Designing a minibinder against RsmD

The target is the bacterial 16S rRNA (guanine(966)-N(2))-methyltransferase RsmD.

Target sequence: MRITGGLLRGRSLYSSRSRHIRSTLDSVRESIFSMIGQDLSRLRIIDLFCGSGILGIEALSRGAQYAAFIDNNKDSLDLTAKNLKVCNLESKACLIRRDLSKGIPLNHPCLSPLFDLVFMDPPYQKGFITGMITQLSESRIMAPSGLLIAETSSREKECKGCGMTRIVNSKIYGDTWITIYEVDS

Starting binder sequence: MEKKYKKILKEALKIAKEKYPDLDEENSQFQAVKKENGKVKVYFDDGDDDFYEVEVDESFVSEELQKELDKIEEGEAVPINVSIKDVLSEN

Co-folded model of the target and the binder:
């Protein structure tokens, strides 16, 4: 997989053959950043269920100041750490091992507010999206007009009225649905 | 382990072992350094969804780490991603 924009555009990242570590297609990822912006200077990012770290690393390549990477799978975090190292991005990143079924660890020292973008790519059909959107939008961690980007299966329903958000964009790519929520509706 | 973190993390580990006798050295990772109210704090987790802190004397902050701390707002973190096992293996 390749970084599609920013200072690291064209850089190849390590991926996993494990079925438990999936990566968003390069074309889908490029489209996500088209919808949210190409220049992410000074923005702070959370990458939930980070897997290989490709979404957070893409944001850092596009100028983001800081990214927190959260996953419960040690192999995923090891892969993210490897990718951060080859990109020389370690000083802009914190890696958090957390079972997100227990909630987002909002008081974690690496999650000092405020955050502008949150990527959410949970295992399909596990029901994480509603809870995470509610937790993030009702907390003080999100910057005004912060964006929550959810990747779900195209069979899952959008979370209308979920927390204090509104849907500002959505797009389907085969079996994958990308929905963008803005906080502070 | 980067040279700029070696001194502070070795001291942080010493303090953490005294403060937390049941520290899981296999699964624990140092995660962040903060400077808050003039105090230097090192944060880590034990791989079990919790985080911990120890206070470390400023004398253990290298010049390079101090430059990183000077670039961030108070309460923000300099991220560290170093396992306790890696600190133990360093001479």
């Amino acid at each position: 997989m390749r970084i599609t924009g920013g200072l690291l555009r064209g850089r190849s990242l390590y991926s996993s053959r494990s079925r438990h570590i999936r990566s968003t297609l390069d074309s889908v990822r490029e489209s996500i950043f088209s919808m949210i912006g190409q220049d992410l200077s000074r923005l702070r990012i959370i990458d939930l269920f980070c897997g290989s770290g490709i979404l957070g690393i893409e944001a850092l390549s596009r100028g983001a100041q800081y990214a927190a990477f959260i996953d419960n799978n040690k192999d995923s975090l090891d892969l993210t750490a490897k990718n951060l190292k080859v990109c020389n991005l370690e000083s802009k990143a914190c890696l958090i091992r957390r079972d997100l079924s227990k909630g987002i660890p909002l008081n974690h020292p690496c999650l000092s507010p405020l955050f502008d973008l949150v990527f959410m790519d949970p295992p399909y059909q596990k029901g994480f999206i509603t809870g995470m959107i509610t937790q993030l939008s009702e907390s003080r961690i999100m910057a005004p007009s912060g964006l929550l980007i959810a990747e779900t299966s195209s069979r899952e329903k959008e979370c209308k009225g979920c927390g204090m958000t509104r849907i500002v964009n959505s797009k389907i790519y085969g079996d994958t649905w990308i929905t963008i929520y803005e906080v502070d509706s | 382990m980067e040279k700029k973190y070696k001194k502070i993390l070795k001291e942080a580990l010493k303090i953490a072992k005294e403060k937390y006798p049941d520290l899981d050295e296999e699964n624990s990772q140092f995660q962040a350094v903060k400077k808050e109210n003039g105090k230097v704090k090192v944060y880590f987790d034990d791989g079990d969804d919790d985080f911990y802190e120890v206070e470390v004397d400023e004398s253990f902050v290298s010049e390079e780490l101090q430059k990183e701390l000077d670039k961030i707002e108070e309460g923000e973190a300099v991220p560290i991603n170093v396992s306790i096992k890696d600190v133990l293996s360093e001479n």

All structures and binding outcomes described here are computed predictions, and none comes from an experiment.

1. Q: What do Q29L and Q31N, both in the binder's first strand, do together? A: The mutant is a better predicted binder and becomes the parent sequence. Q29 has no steady partner, whereas L29 lies against target L95, a natural hydrophobic pairing. The shorter N31 keeps the hydrogen bond to the target's L95 backbone and rests against target H108 instead of bonding to it. Binder N27 and D45 gain hydrogen bonds to target R97, while binder K34 loses its own to target P109 and S112. Neither mutation can be credited alone.

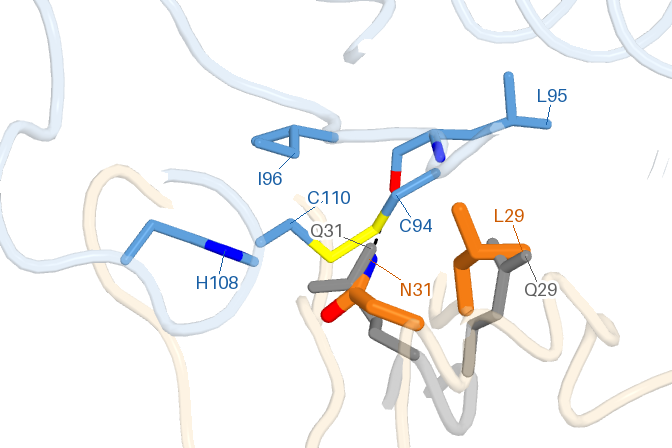
Q29L and Q31N near target L95 and H108, with old side chains in gray, new ones in orange and target residues in blue. Only one of the repeated predictions is pictured each time, with dashes for its possible hydrogen bonds; some don't hold up in repeat predictions, and the text doesn't count them.

2. Q: How does the loop mutation F51H fare? A: It is about level by the score, so the parent sequence stays. Histidine keeps phenylalanine's contacts with target H108 and P109 but not N107, and binder D50 gains a salt bridge to target R98. A smaller, more polar ring seems adequate here.

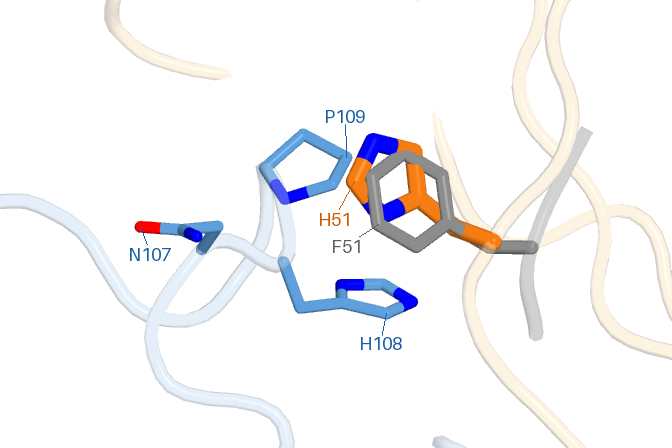
F51H beside target N107, H108 and P109.

3. Q: What follows when D48E lengthens an acidic loop side chain? A: This mutation is expected to help and is carried forward. D48 only grazes target R97 and K102, while E48 forms a salt bridge with that lysine, which binder D49 gives up. Binder G47 gains backbone-to-backbone hydrogen bonds with target R97 and D99, and binder D50 pairs with target R98. The extra reach may let the whole loop settle against the target.

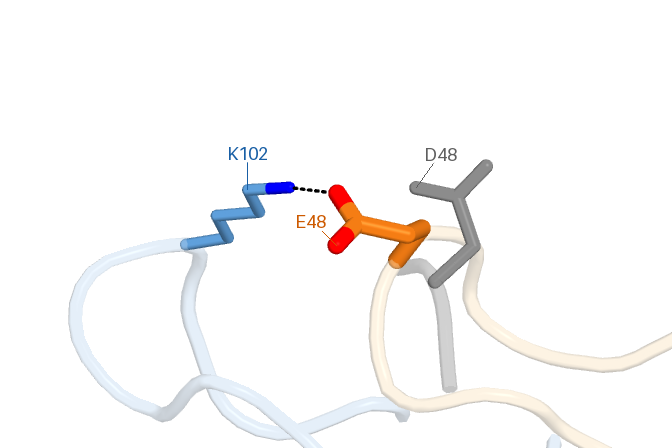
D48E beside target K102.

4. Q: What if G47M adds a side chain to the same loop? A: The result is a poorer predicted binder and is dropped. Methionine lies against target R97, but glycine's backbone hydrogen bonds to target R97 and D99 disappear. Glycine can adopt backbone shapes that other residues resist, and those bonds may depend on one.

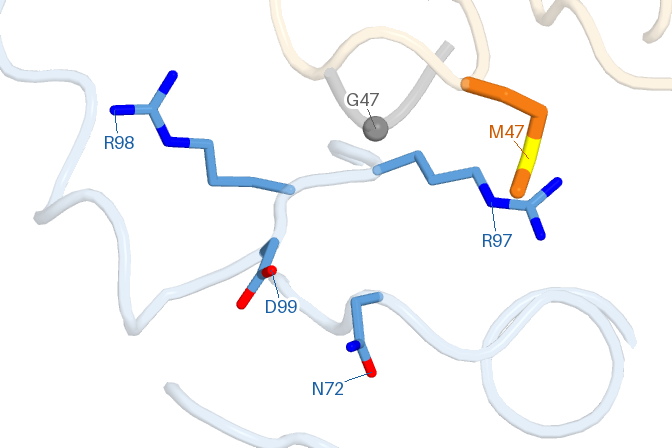
G47M among target N72, R97, R98 and D99.

5. Q: How does D50S, which removes a charge from this loop, compare? A: It is inferior by the score, and D50 stays. Aspartate forms a salt bridge with target R98 and touches target P105, whereas serine scarcely reaches the arginine. Binder D45 and G47 also lose hydrogen bonds to target R97, suggesting that the charge pair helps hold its neighbors in place.

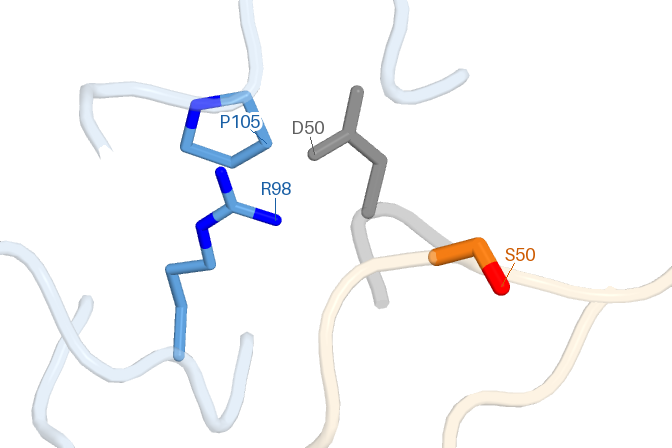
D50S near target R98 and P105.

6. Q: What happens when N31F puts an aromatic ring on the first strand? A: The change is expected to hurt and is not kept. Phenylalanine contacts target H108, P109 and C110, but cannot make the hydrogen bonds that N31 now forms with target H108 and the L95 backbone. The binder shifts, and its L29 leaves target L95. Added nonpolar contact appears to be a poor exchange for well-placed polar bonds.

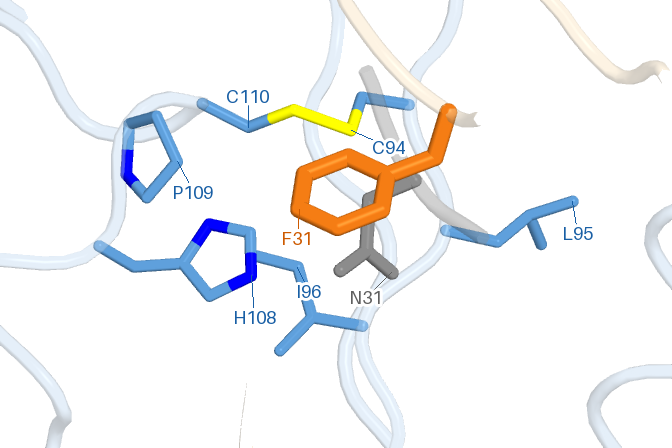
N31F with target L95, H108, P109 and C110.

7. Q: What is the effect of Y43L in the binder's second strand? A: This mutant is a far poorer predicted binder and is set aside. Both residues touch target P109, so that contact alone does not explain the drop. Elsewhere, hydrogen bonds vanish between binder N31 and target H108, and between binder G47 and target R97 and D99. Branched leucine may sit differently on the proline and disturb the wider fit.

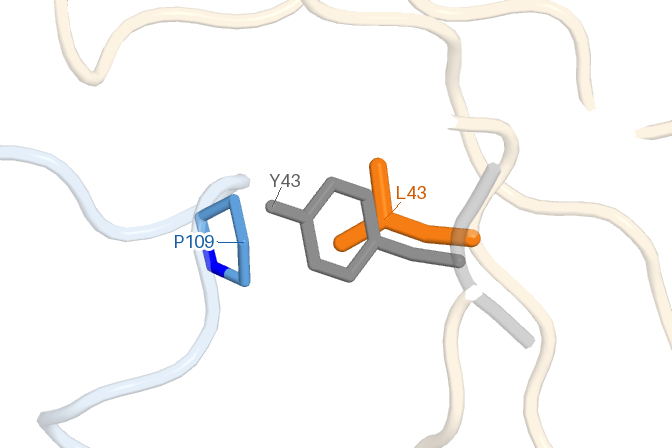
Y43L beside target P109.

8. Q: And Y43K, at the same position? A: It is far inferior by the score, so tyrosine remains. Y43 rests on target P109, but the mutant cannot be placed reliably on the target, leaving its contacts unknown. One plausible cause is the cost of bringing a charge against the nonpolar proline ring.

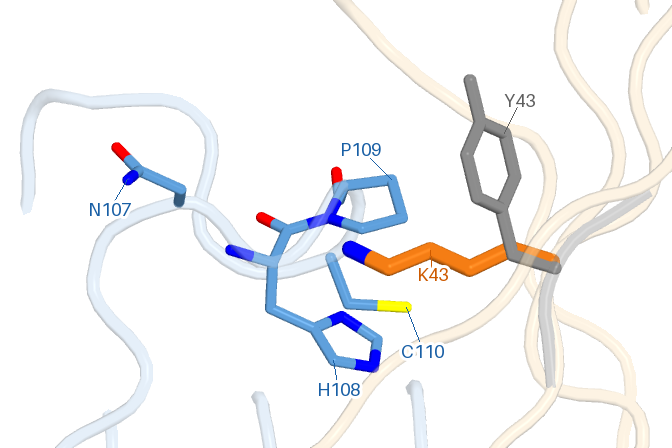
Y43K laid onto the parent sequence's pose, near target N107, H108, P109 and C110.

9. Q: What comes of combining E26Y, L29A, E48Q and F51Y? A: Together they are expected to hurt greatly, and the parent sequence is unchanged. On the first strand, the small A29 loses contact with target L95. In the loops, neutral Q48 loses the salt bridge to target K102, which passes to binder D49, and position 26 still only brushes target K74. Y51 keeps the ring's contacts and adds a hydrogen bond to the target's N107 backbone. The losses at 29 and 48 are likely causes, though neither is isolated.

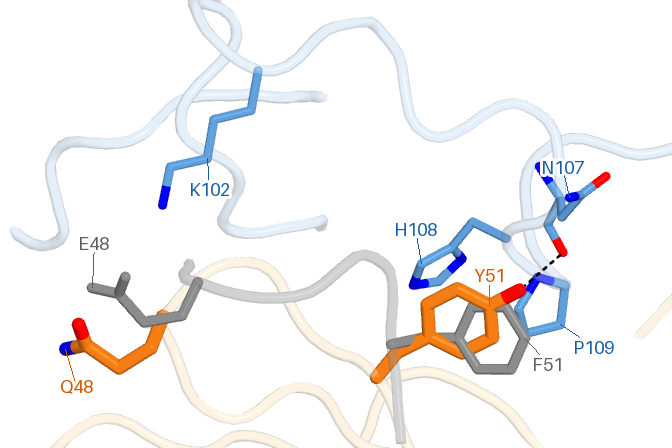
F51Y and E48Q with target K102, N107, H108 and P109.

10. Q: How does the binder respond to D45S in its second strand? A: The mutant is superior by the score and becomes the parent sequence. Serine keeps aspartate's contact with target R97, including the hydrogen bond to its backbone, but gives up target I96 and H108. Binder D50 gains a hydrogen bond to the target's N107 backbone. A small hydroxyl may do the essential job without the cost of partly burying a charge.

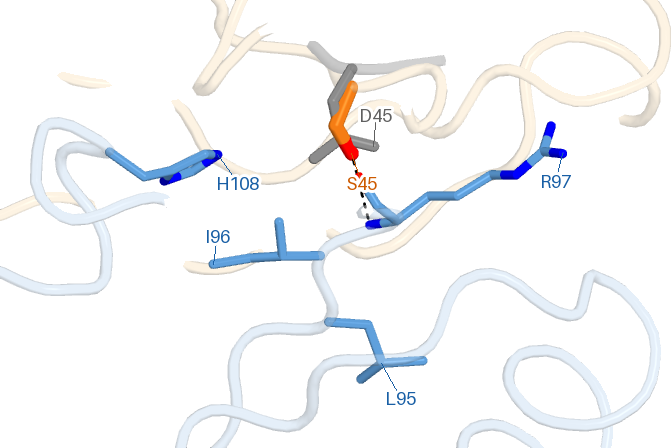
D45S near target L95, I96, R97 and H108.

11. Q: What do the loop mutations D49E, F51Y, A77V and N91L do as a set? A: They give a better predicted binder, and all four are carried forward. Unlike alanine, V77 reaches target P109 and C110, adding nonpolar contact. E49 keeps its backbone hydrogen bond to target R98, Y51 covers target N107 through P109 as phenylalanine does, and position 91 still has no steady partner. Binder N27 also gains a hydrogen bond to target R97, and binder K85 no longer sits near the like charge of target K74. Valine is a tempting explanation, but the gain belongs to the set.

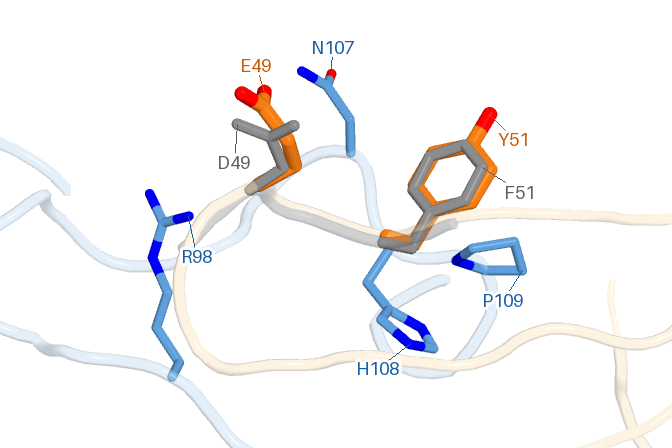
F51Y and D49E with target R98, N107, H108 and P109.

12. Q: What does the charge reversal K34E do on the first strand? A: It is expected to make little difference and is not adopted. K34 has no lasting target contact in the parent sequence, and glutamate merely skims target P109. With no charged partner for either residue, the sign of the charge seems unimportant.

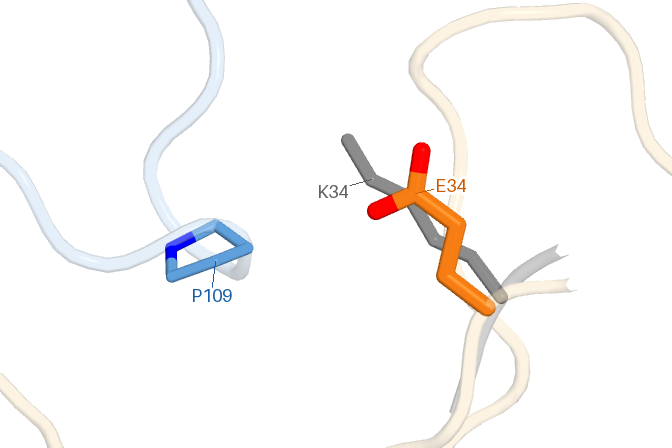
K34E near target P109.

13. Q: How do N31Q in the first strand and V77Y in a loop fare together? A: The pair makes a much poorer predicted binder and is discarded. In the parent sequence, N31 hydrogen-bonds to target L95 and H108, and V77 touches target P109 and C110. No dependable binding arrangement emerges for the mutant. Two larger side chains may crowd this region, although the starting design accommodates Q31, and the blame cannot be divided.

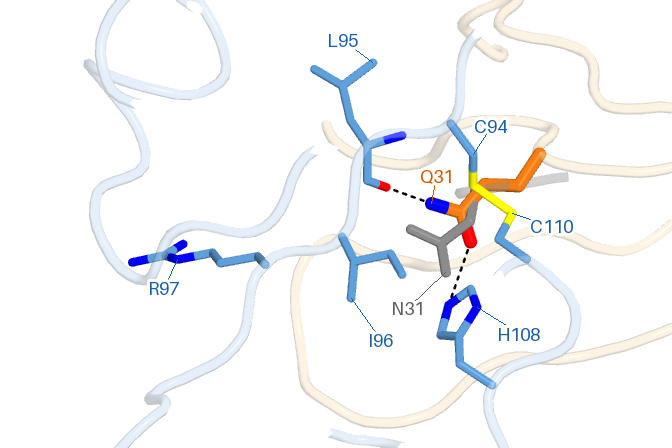
N31Q with target L95, I96, R97 and H108.

14. Q: What results from L29W, S45D, E68L and S89A? A: By the score this mutant is far inferior, and it is not retained. W29 extends from target L95 to L77 and A81, D45 regains target I96 and H108, and the binder's helical positions 68 and 89 still make no steady contact. Meanwhile, binder G47, E49 and D50 lose hydrogen bonds to target D99, R98 and N107, respectively. The bulky ring or the restored charge may displace that loop, outweighing the new contacts.

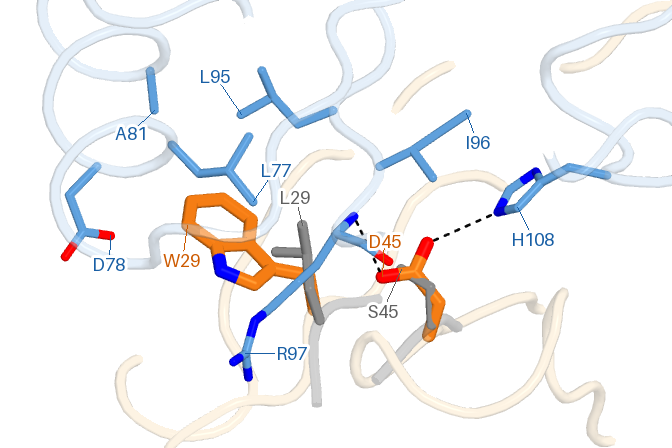
L29W and S45D with target L77, A81, L95, I96, R97 and H108.

15. Q: Where does Y43M in the second strand leave the design? A: It is an equally good predicted binder, or nearly so, and the parent sequence stands. Methionine touches target P109 as tyrosine does. Around target R97, binder D24 gains a salt bridge and binder D46 a backbone hydrogen bond, while binder N27 loses a hydrogen bond. Being both unbranched and uncharged, methionine may fit the proline in a way that leucine and lysine cannot.

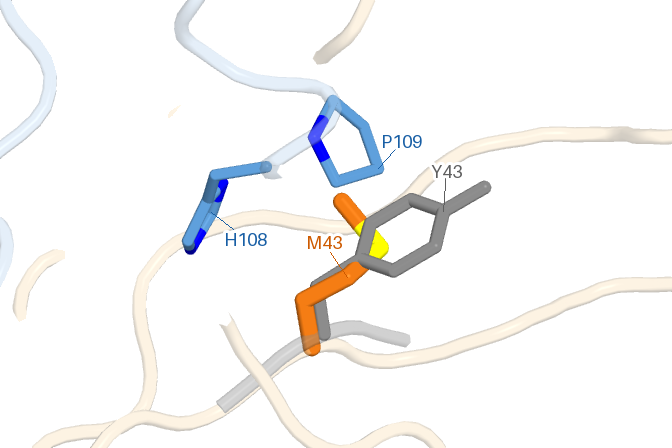
Y43M beside target H108 and P109.

16. Q: What happens with the loop mutations D46N and E48D? A: The score is about unchanged, and neither is kept. Position 46 makes only glancing contact with target R97 either way. D48 retains both the salt bridge to target K102 and the backbone hydrogen bond to target R98. Aspartate now reaches the lysine, unlike in the parent sequence of mutant 3, so the value of glutamate's length seems to depend on its surroundings.

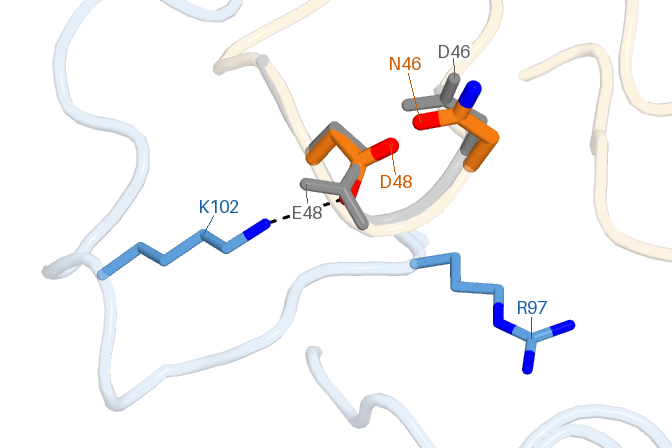
D46N and E48D near target R97 and K102.

The best design overall is mutant 11, which carries Q29L, Q31N, D45S, D48E, D49E, F51Y, A77V and N91L. It is a far better predicted binder than the starting design, and its interface is modelled with confidence.

Final binder sequence: MEKKYKKILKEALKIAKEKYPDLDEENSLFNAVKKENGKVKVYFSDGEEDYYEVEVDESFVSEELQKELDKIEEGEVVPINVSIKDVLSEL

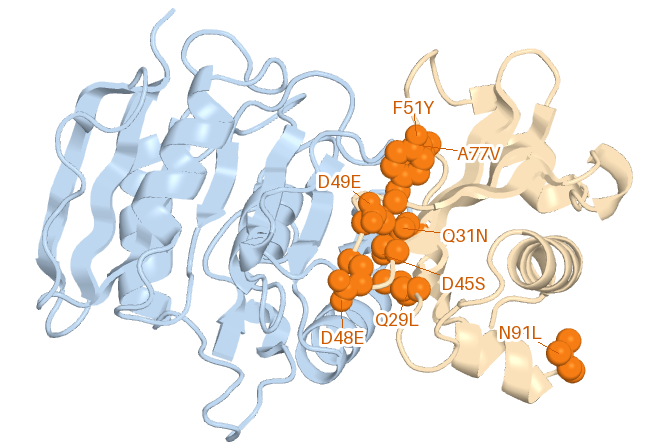
The whole final complex, with the target in pale blue, the binder in pale orange and side chains that differ from the start as orange spheres.

Against this target, the predictions favor hydrogen bonds to the backbone of its strand from A93 to R97. Compact, neutral polar side chains supply them: binder N31 and N81 bond to target L95, with the latter also reaching target A93, and binder S45 bonds to target R97. Binder N27 engages the same arginine, and a medium-sized hydrophobic residue, binder L29, covers target L95.

They also favor an acidic binder loop facing target R98 and K102. Glycine at 47 pairs with the target backbone, an acid at 48 meets the lysine, and aspartate at 50 meets the arginine. The target's stretch from N107 to C110 suits a ring at binder position 51 and tyrosine or methionine at 43, probably supported by valine at 77.

The predictions argue against methionine at binder position 47, serine at 50, phenylalanine at 31, and leucine or lysine at 43. Alanine or tryptophan at 29, glutamine at 48 and tyrosine at 77 are also suspect, though they appear only in combinations. Several poorer mutants add local contacts while losing backbone hydrogen bonds, so a new contact is best judged by what happens across the whole interface.